Engineer: The target is a glutathione S-transferase N-terminal domain-containing protein from Pseudomonadota, and the sequence may be only one domain of it. The binder is a nanobody of 113 residues. I number both chains sequentially, so nanobody positions don't follow an antibody scheme.

Target sequence: MGTPCRILGKASSINVRKVLWTCEELDLSYQQEDWGSGFQSTHSPEFLALNPNAQVPVLIDDAGALWESNSICRYLANLHPGSGLLPIAPRARALVEQWMDWQGTQ

Starting nanobody: QVQLQESGGGLVQPGGSLRLSCAASGTEFEYRSMGWYRQAPGKERELVASIAFYGKLKYAESVEGRFTISRDNVKNTLYLQMNSLKPEDTAMYYCRDKQSNSWGQGTQVTVSS

Folding the sequences together gives this model.
């Protein structure tokens, strides 16, 4: 538990920044590592072992690797339910999730 | 690899001003969350001010209203404007890229009459 979570992905990726922003709003300790075009290849064997789709971001914590930026953001928010980032009440949660789903399909 | 180089430190009298600069290279500067930290002799390194990649600012209570953090994404440079300096502001000041946990070598600020 003493190590910060690792976030693999270059910060110029909007999906990576979504995860970094979530970490910042939750005051989480993290280590961002540059992966993607211009940096370490997402097609290397070690990256493909973490995400077979060869895409950033990837979160690594004590529970393992997690990919898909909206799934990562929901996971982090659910670990800190007092934060208010992802509401528990069904209507409020749906309002947040409709924007996440809209962004993910664009 | 991220490289950070601080400058602008020096000796200044109480009530004076200094502006610190941190030149960054080896990174996509506009997308980095950056901060200034300081360490006085015998003390732990502490956050002075930070600026998130999305613009959110944070200041230590002891410097709020006196110090201003800013950045110039064209010049890849982070700044700390320090006004109304006090002897307790004497410290080595460090620039940090929060995302890679990279640090500069530091620049000394000494406030003494």
């Amino acid at each position: 538990m003493g190590t910060p979570c690792r976030i693999l992905g270059k910060a110029s990726s909007i999906n990576v920044r979504k995860v970094l922003w979530t970490c910042e709003e939750l005051d989480l300790s993290y280590q961002q590592e540059d992966w993607g075009s211009g940096f370490q290849s997402t097609h290397s064997p070690e990256f493909l072992a973490l995400n077979p789709n060869a895409q950033v971001p990837v979160l690594i914590d004590d529970a393992g690797a997690l990919w898909e930026s909206n799934s990562i953001c929901r996971y982090l928010a659910n670990l800190h339910p007092g934060s208010g980032l992802l509401p528990i009440a069904p209507r409020a949660r749906a309002l947040v999730e409709q924007w996440m789903d809209w962004q993910g399909t664009q | 690899q991220v490289q950070l180089q601080e400058s602008g430190g020096g000796l200044v009298q109480p009530g004076g001003s200094l502006r610190l600069s941190c030149a960054a290279s080896g990174t996509e500067f506009e997308y980095r969350s950056m901060g200034w930290y300081r360490q006085a002799p015998g003390k732990e390194r502490e956050l002075v001010a930070s600026i998130a990649f999305y613009g959110k600012l944070k200041y230590a209570e002891s410097v709020e209203g006196r110090f201003t953090i800013s950045r110039d994404n064209v010049k890849n440079t982070l700044y700390l404007q320090m006004n109304s300096l006090k002897p307790e502001d004497t410290a080595m000041y460090y620039c940090r890229d929060k995302q890679s946990n990279s640090w500069g070598q530091g620049t000394q600020v000494t406030v003494s009459s």

How does the starting design sit on the target?

Analyst: All three of its binding loops take part in the modelled complex. From CDR1, E28 hydrogen-bonds to S12 of the target and rests against S12 and F39, though it also lies near the like-charged D34. Y31 covers A11, S12 and R17, R32 pairs with D34 and hydrogen-bonds to Q32, and S33 reaches E24. From CDR2, F53 lies on R17, L20 and W21, Y54 contacts W21 and E24 and hydrogen-bonds to E25, and K56 forms a salt bridge with E25. From CDR3, K98 pairs with E24, Q99 lies against Y30 and shares a backbone-to-backbone hydrogen bond with Q32, the backbone of S100 bonds to Q31, and N101 also bonds to Q31. The structures and the rankings alike are computed; binding is inferred from predictions, and nothing here has been measured.

Engineer: Take CDR3 first. What happens with K to Y at position 98?

Analyst: This variant ranks worse, so the parent sequence stays as it is. K98 pairs its positive charge with the target's acidic E24, whereas Y98 has no reliably predicted position. The missing charge or the bulkier ring could be responsible, and the contacts don't say which.

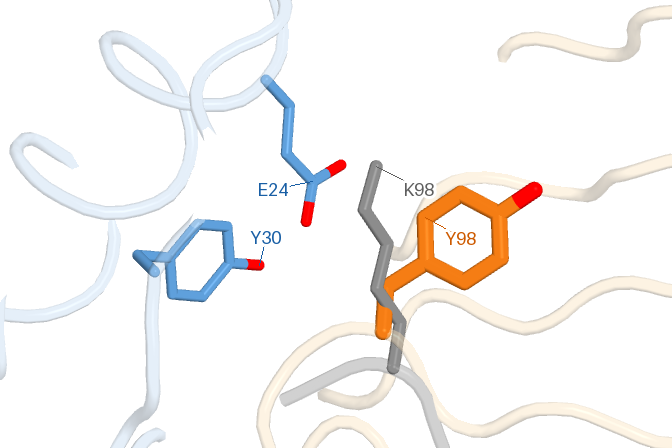
Close-up of K to Y at position 98, with the old side chain in gray, the new one in orange, and the target's E24 and Y30 in blue. Dashes in these pictures mark polar contacts in a single prediction; the text follows the consensus of the predictions, so the two can differ.

Engineer: Now two neighbours in CDR2: F to N at position 53 and Y to N at position 54?

Analyst: The pair is expected to reduce affinity, and the parent sequence is kept. The two aromatic residues cover the helix residues R17, L20, W21 and E24, and Y54 also bonds to E25. Neither asparagine is placed with confidence. A likely reason is that small polar side chains can't replace that aromatic surface, but the variant doesn't show which loss matters more.

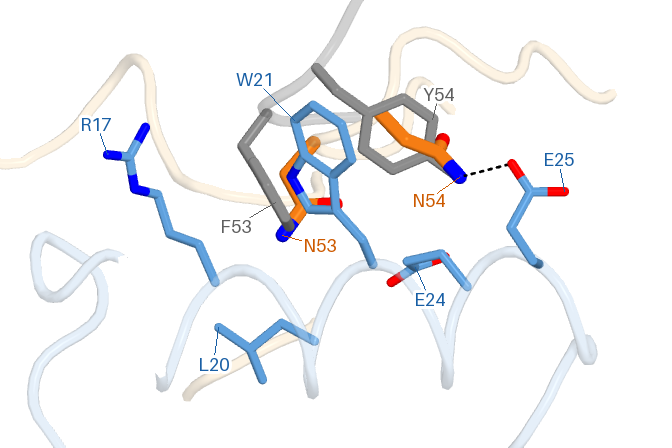
Close-up of F to N at position 53 and Y to N at position 54, with the target's R17, L20, W21, E24 and E25.

Engineer: Still in CDR2, what about K to F at position 56?

Analyst: It ranks lower than the parent sequence, which carries on unchanged. K56 forms a salt bridge with the target's E25; F56 makes no lasting contact with the target. Phenylalanine has no charge to offer an acidic partner, which probably explains the drop.

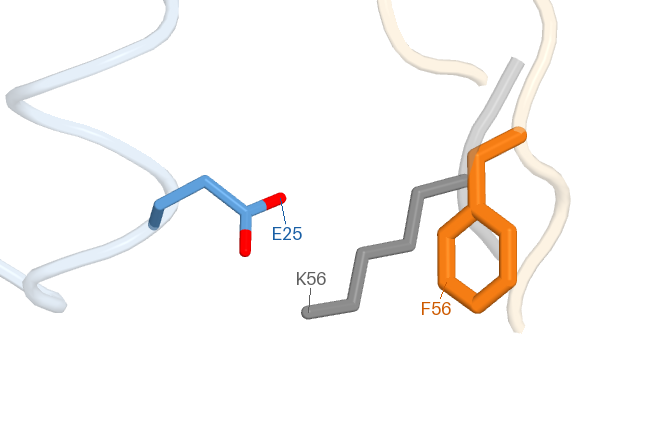
Close-up of K to F at position 56, with the target's E25.

Engineer: The next variant joins CDR1 and CDR3: R to E at position 32 and N to M at position 101?

Analyst: Its rank is about level with the parent sequence, which is retained. R32 gives up its salt bridge with the target's D34, and E32 only grazes Q32. M101 trades the hydrogen bond to Q31 for packing against P4 and Q31. Nearby, E28 loses its bond to the backbone of S12 and its packing on F39, but also its closeness to D34. Gains and losses may offset each other; the contacts can't prove it.

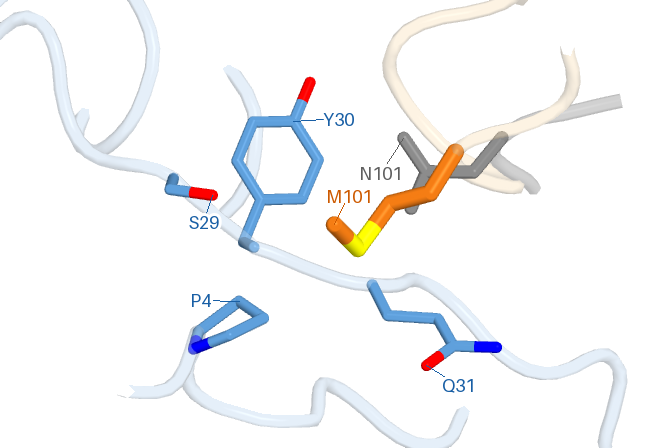
Close-up of N to M at position 101, with the target's P4, S29, Y30 and Q31.

Engineer: And F to V at position 53 with S to D at position 100?

Analyst: Together they rank worse, so neither is carried forward. F53 spreads over R17, L20 and W21 of the target, while the backbone of S100 bonds to Q31. Neither new residue has a dependable predicted position. Valine is greasy but smaller and not aromatic, so it probably covers the helix less well. The part played by D100 stays unresolved.

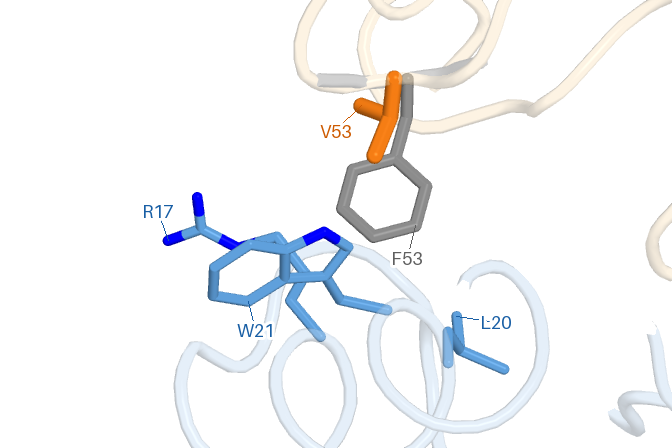
Close-up of F to V at position 53, with the target's R17, L20 and W21.

Engineer: Suppose both replacements are acidic: Y to E at position 31 in CDR1 and F to D at position 53 in CDR2?

Analyst: That variant ranks far worse, and the parent sequence stands. Y31 rests on A11, S12 and R17 of the target, and F53 on R17, L20 and W21. Neither acid is confidently placed, even with the positive R17 nearby. Losing two aromatic surfaces at once is the likely cause, though their shares can't be divided.

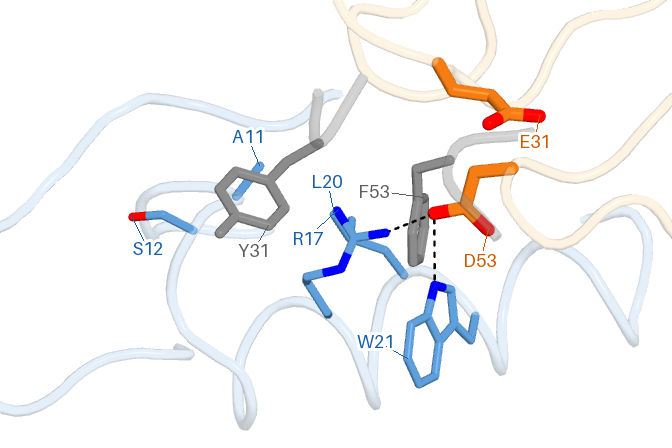
Close-up of F to D at position 53 and Y to E at position 31, with the target's A11, S12, R17, L20 and W21.

Engineer: What if two side chains are removed, with E to G at position 28 and Y to G at position 54?

Analyst: A large loss of affinity is expected, and both replacements are dropped. E28 hydrogen-bonds to S12 and touches F39 on the target, while Y54 contacts W21 and E24 and bonds to E25. Glycine has no side chain with which to make such contacts, which fits the result. It remains open which position costs more.

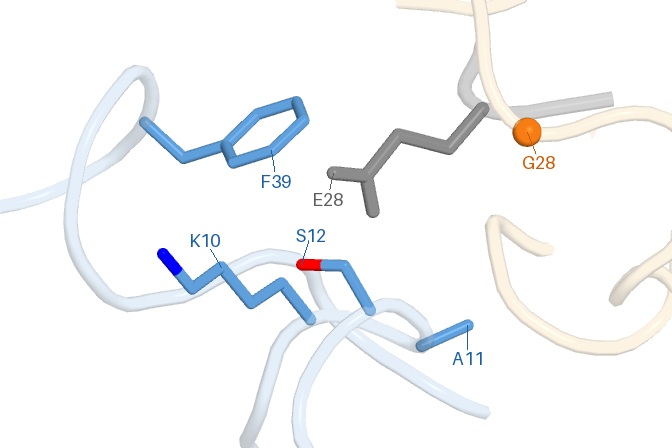
Close-up of E to G at position 28, with the target's K10, A11, S12 and F39.

Engineer: A milder-looking pair, then: F to T at position 53 and Y to F at position 54?

Analyst: Even so, it ranks far worse, and the parent sequence doesn't change. T53 is too small to cover R17, L20 and W21 as F53 does. F54 keeps the ring but lacks the hydroxyl group, so it can't make the side-chain hydrogen bond that Y54 makes to the target's E25. Both losses may contribute; neither new side chain is placed well enough to tell.

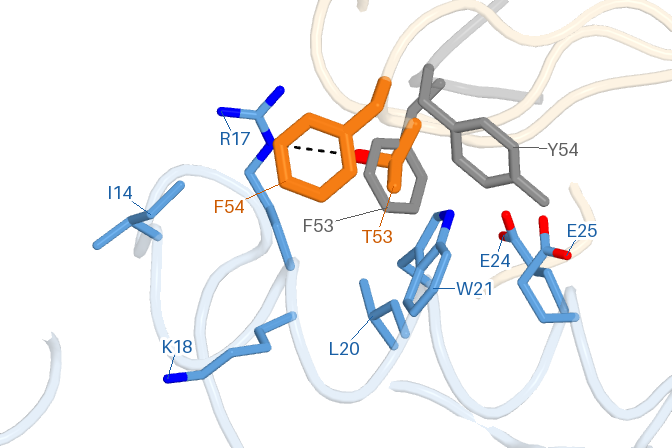
Close-up of F to T at position 53 and Y to F at position 54, with the target's I14, R17, K18, L20, W21, E24 and E25.

Engineer: Back to position 98, this time K to D?

Analyst: There is no clear change in rank, so the parent sequence remains. That is surprising, because the salt bridge with E24 goes and D98 only brushes Y30. The hydrogen bonds from S100 and N101 to the target's Q31 disappear as well. The contacts don't explain why the rank holds, but the K98 salt bridge doesn't appear essential.

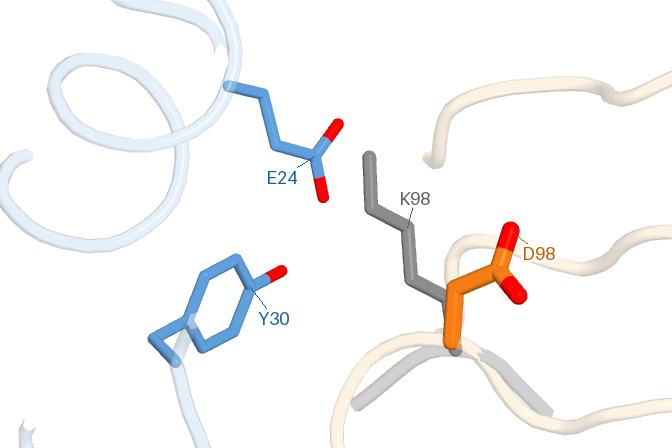
Close-up of K to D at position 98, with the target's E24 and Y30.

Engineer: Next, Y to V at position 54 and Q to V at position 99?

Analyst: The variant ranks much lower and is set aside. Y54 contacts W21, E24 and E25 on the helix, and Q99 meets Y30 and Q32 on the strand. Neither valine has a trustworthy position. Valine's side chain can't hydrogen-bond and is smaller than tyrosine's, a plausible handicap at position 54, but the two effects can't be separated.

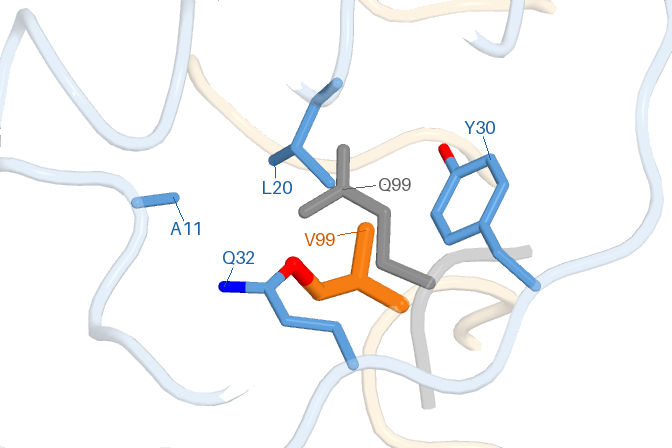
Close-up of Q to V at position 99, with the target's A11, L20, Y30 and Q32.

Engineer: What about F to Y at position 53 together with S to N at position 100?

Analyst: This one ranks better and becomes the parent sequence. Y53 still covers R17, L20 and W21, and its side chain adds a hydrogen bond to the backbone of R17. N100 keeps the backbone bond to the target's Q31. S33 loses its hydrogen bond to E24, and K98 its packing there. An aromatic ring with a polar group plausibly suits position 53, but N100 may also help.

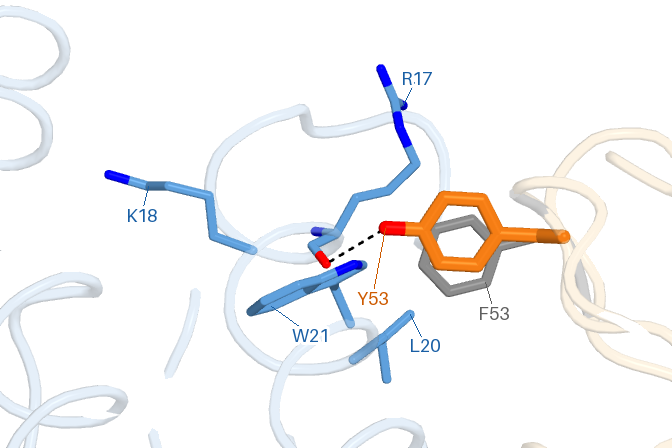
Close-up of F to Y at position 53, with the target's R17, K18, L20 and W21.

Engineer: On that new parent, S to L at position 33 in CDR1?

Analyst: It is expected to reduce affinity greatly, so S33 stays. S33 has only a light contact with the target's E24, and L33 has no confident position. As this is a single replacement, the loss belongs to it. A bulky, greasy side chain probably suits a spot beside an acid poorly.

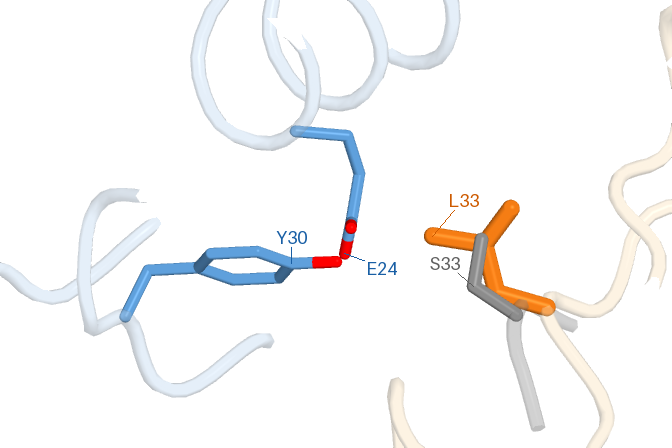
Close-up of S to L at position 33, with the target's E24 and Y30.

Engineer: Then Y to N at position 53 and Q to W at position 99?

Analyst: The pair ranks far worse, leaving the parent sequence in place. Y53 lies on R17, L20 and W21 of the target and bonds to the backbone of R17; Q99 contacts Y30 and Q32. Neither replacement is reliably placed. N53 lacks the aromatic surface, and W99 may be too large for its spot, but the blame can't be split.

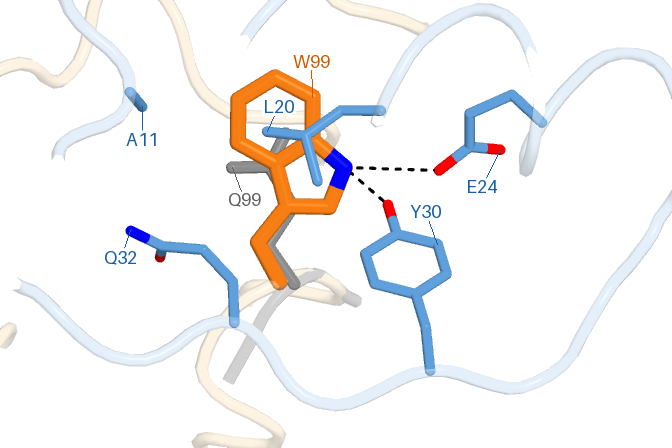
Close-up of Q to W at position 99, with the target's A11, L20, E24, Y30 and Q32.

Engineer: Try R to H at position 32 and A to T at position 52?

Analyst: Together they rank better, and both enter the parent sequence. H32 gives up the bond to Q32 and only skims A11 and Q32. T52 packs against the target's E24, where A52 has no steady contact. Y53 gains a bond to the backbone of W21 but loses its packing there, while Q99 now packs on Q32. The added contact from T52 may help, though the pair doesn't isolate it.

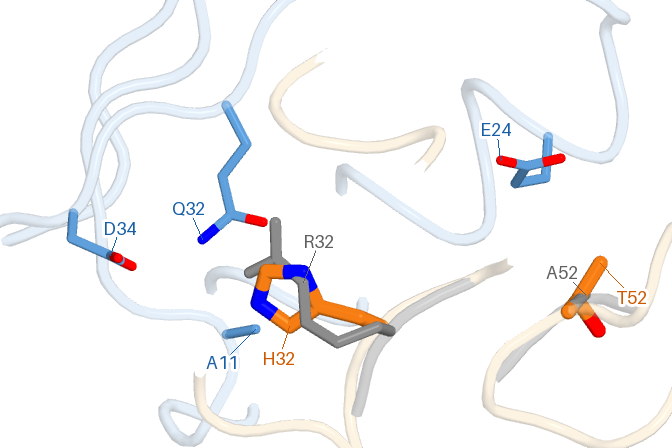
Close-up of R to H at position 32 and A to T at position 52, with the target's A11, E24, Q32 and D34.

Engineer: With those in place, Y to D at position 31 and K to R at position 58?

Analyst: The variant ranks far worse and isn't kept, despite some new contacts. D31 forms a salt bridge with the target's R17, and R58 bonds to the backbone of E24 and E25. However, Y31's broad contact with A11, S12 and R17 is gone, and so are E28's hydrogen bonds to A11 and S12. One new charge pair probably can't make up for that surface. The effect of R58 alone is unknown.

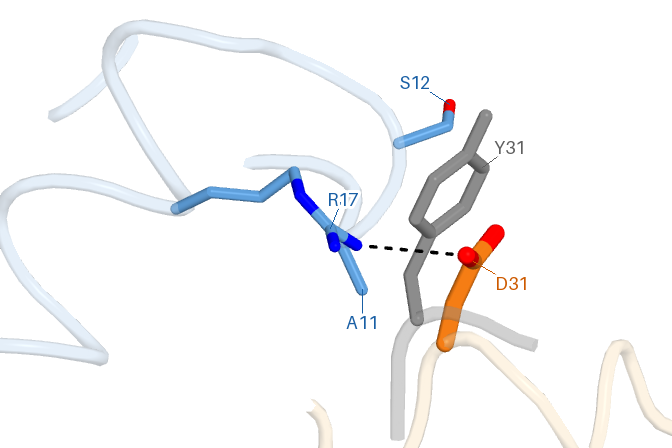
Close-up of Y to D at position 31, with the target's A11, S12 and R17.

Engineer: And K to D at position 56 with Q to G at position 99?

Analyst: A severe drop in rank follows, and the parent sequence holds. K56 pairs with the target's E25, while Q99 bonds to Q32 and packs on Y30 and Q32. Neither new residue is confidently placed. D56 would bring a negative charge towards an acid, and G99 has no side chain to reach the strand. Either could hurt.

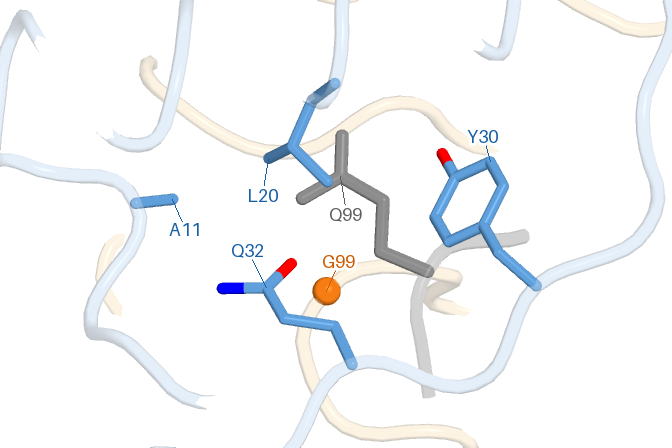
Close-up of Q to G at position 99, with the target's A11, L20, Y30 and Q32.

Engineer: What does Q to N at position 99 do by itself?

Analyst: It ranks better and becomes the parent sequence. N99 keeps Q99's packing on Y30 and Q32 and both kinds of hydrogen bond to Q32, and adds a bond to Y30. Elsewhere, Y53 packs on W21 again but loses its bond to that residue's backbone. The gain belongs to this replacement alone, and the shorter amide side chain probably fits the strand better.

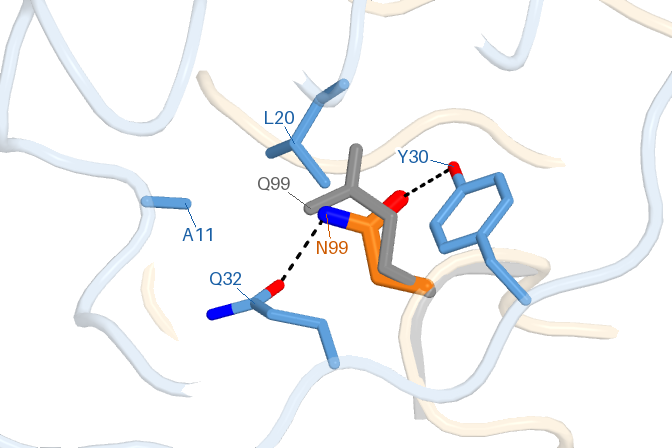
Close-up of Q to N at position 99, with the target's A11, L20, Y30 and Q32.

Engineer: Which sequence is the best overall, and how does it compare with the start?

Analyst: The best is the last parent sequence, with H32, T52, Y53, N99 and N100. It is predicted to rank far better than the starting design, and its modelled interface is confident.

Best nanobody: QVQLQESGGGLVQPGGSLRLSCAASGTEFEYHSMGWYRQAPGKERELVASITYYGKLKYAESVEGRFTISRDNVKNTLYLQMNSLKPEDTAMYYCRDKNNNSWGQGTQVTVSS

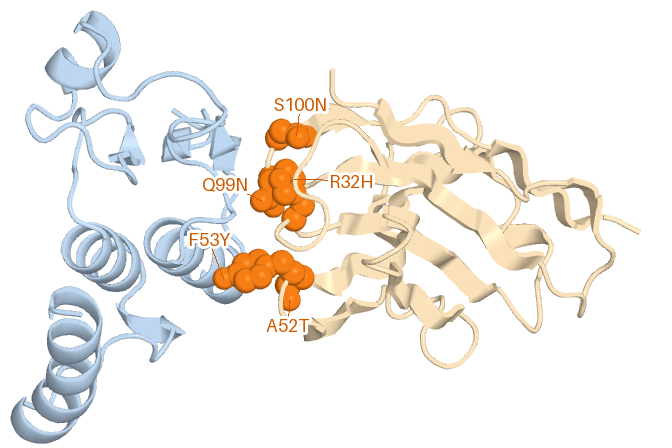
The whole complex, with the target in pale blue, the nanobody in pale orange, and the side chains that differ from the start as orange spheres.

Engineer: What does this target want from a binder?

Analyst: The predictions favor aromatic residues over the helix. Tyrosine at position 53 covers R17, L20 and W21 and bonds to the backbone of R17; N, V, D and T all rank lower there, though always alongside a second replacement. Tyrosine also looks best at position 54, where it meets W21, E24 and E25, and at position 31, where it covers A11, S12 and R17. That evidence comes from pairs too.

Positive charge suits the acidic edge. K56 faces E25, and its replacement by F alone ranks worse. K58 faces D27, but no variant tests it alone. K98 faces E24, yet D ranks about level there while Y ranks worse, so that salt bridge seems useful at most.

Against the strand, position 99 favors a short amide: N outranks Q in a clean comparison, while V, W and G appear only in losing pairs. Position 100 bonds to Q31 through its backbone, and N is accepted there. N101 bonds to Y30 and Q31, though M costs little when paired with E32.

Position 33 should stay small, since L alone is very costly. Position 28 favors glutamate, which bonds to A11 and S12, but its only test is paired. Position 32 looks tolerant, and T52 may add a little contact with E24. Above all, the predictions advise against shrinking the aromatic residues or placing greasy or negative side chains opposite E25.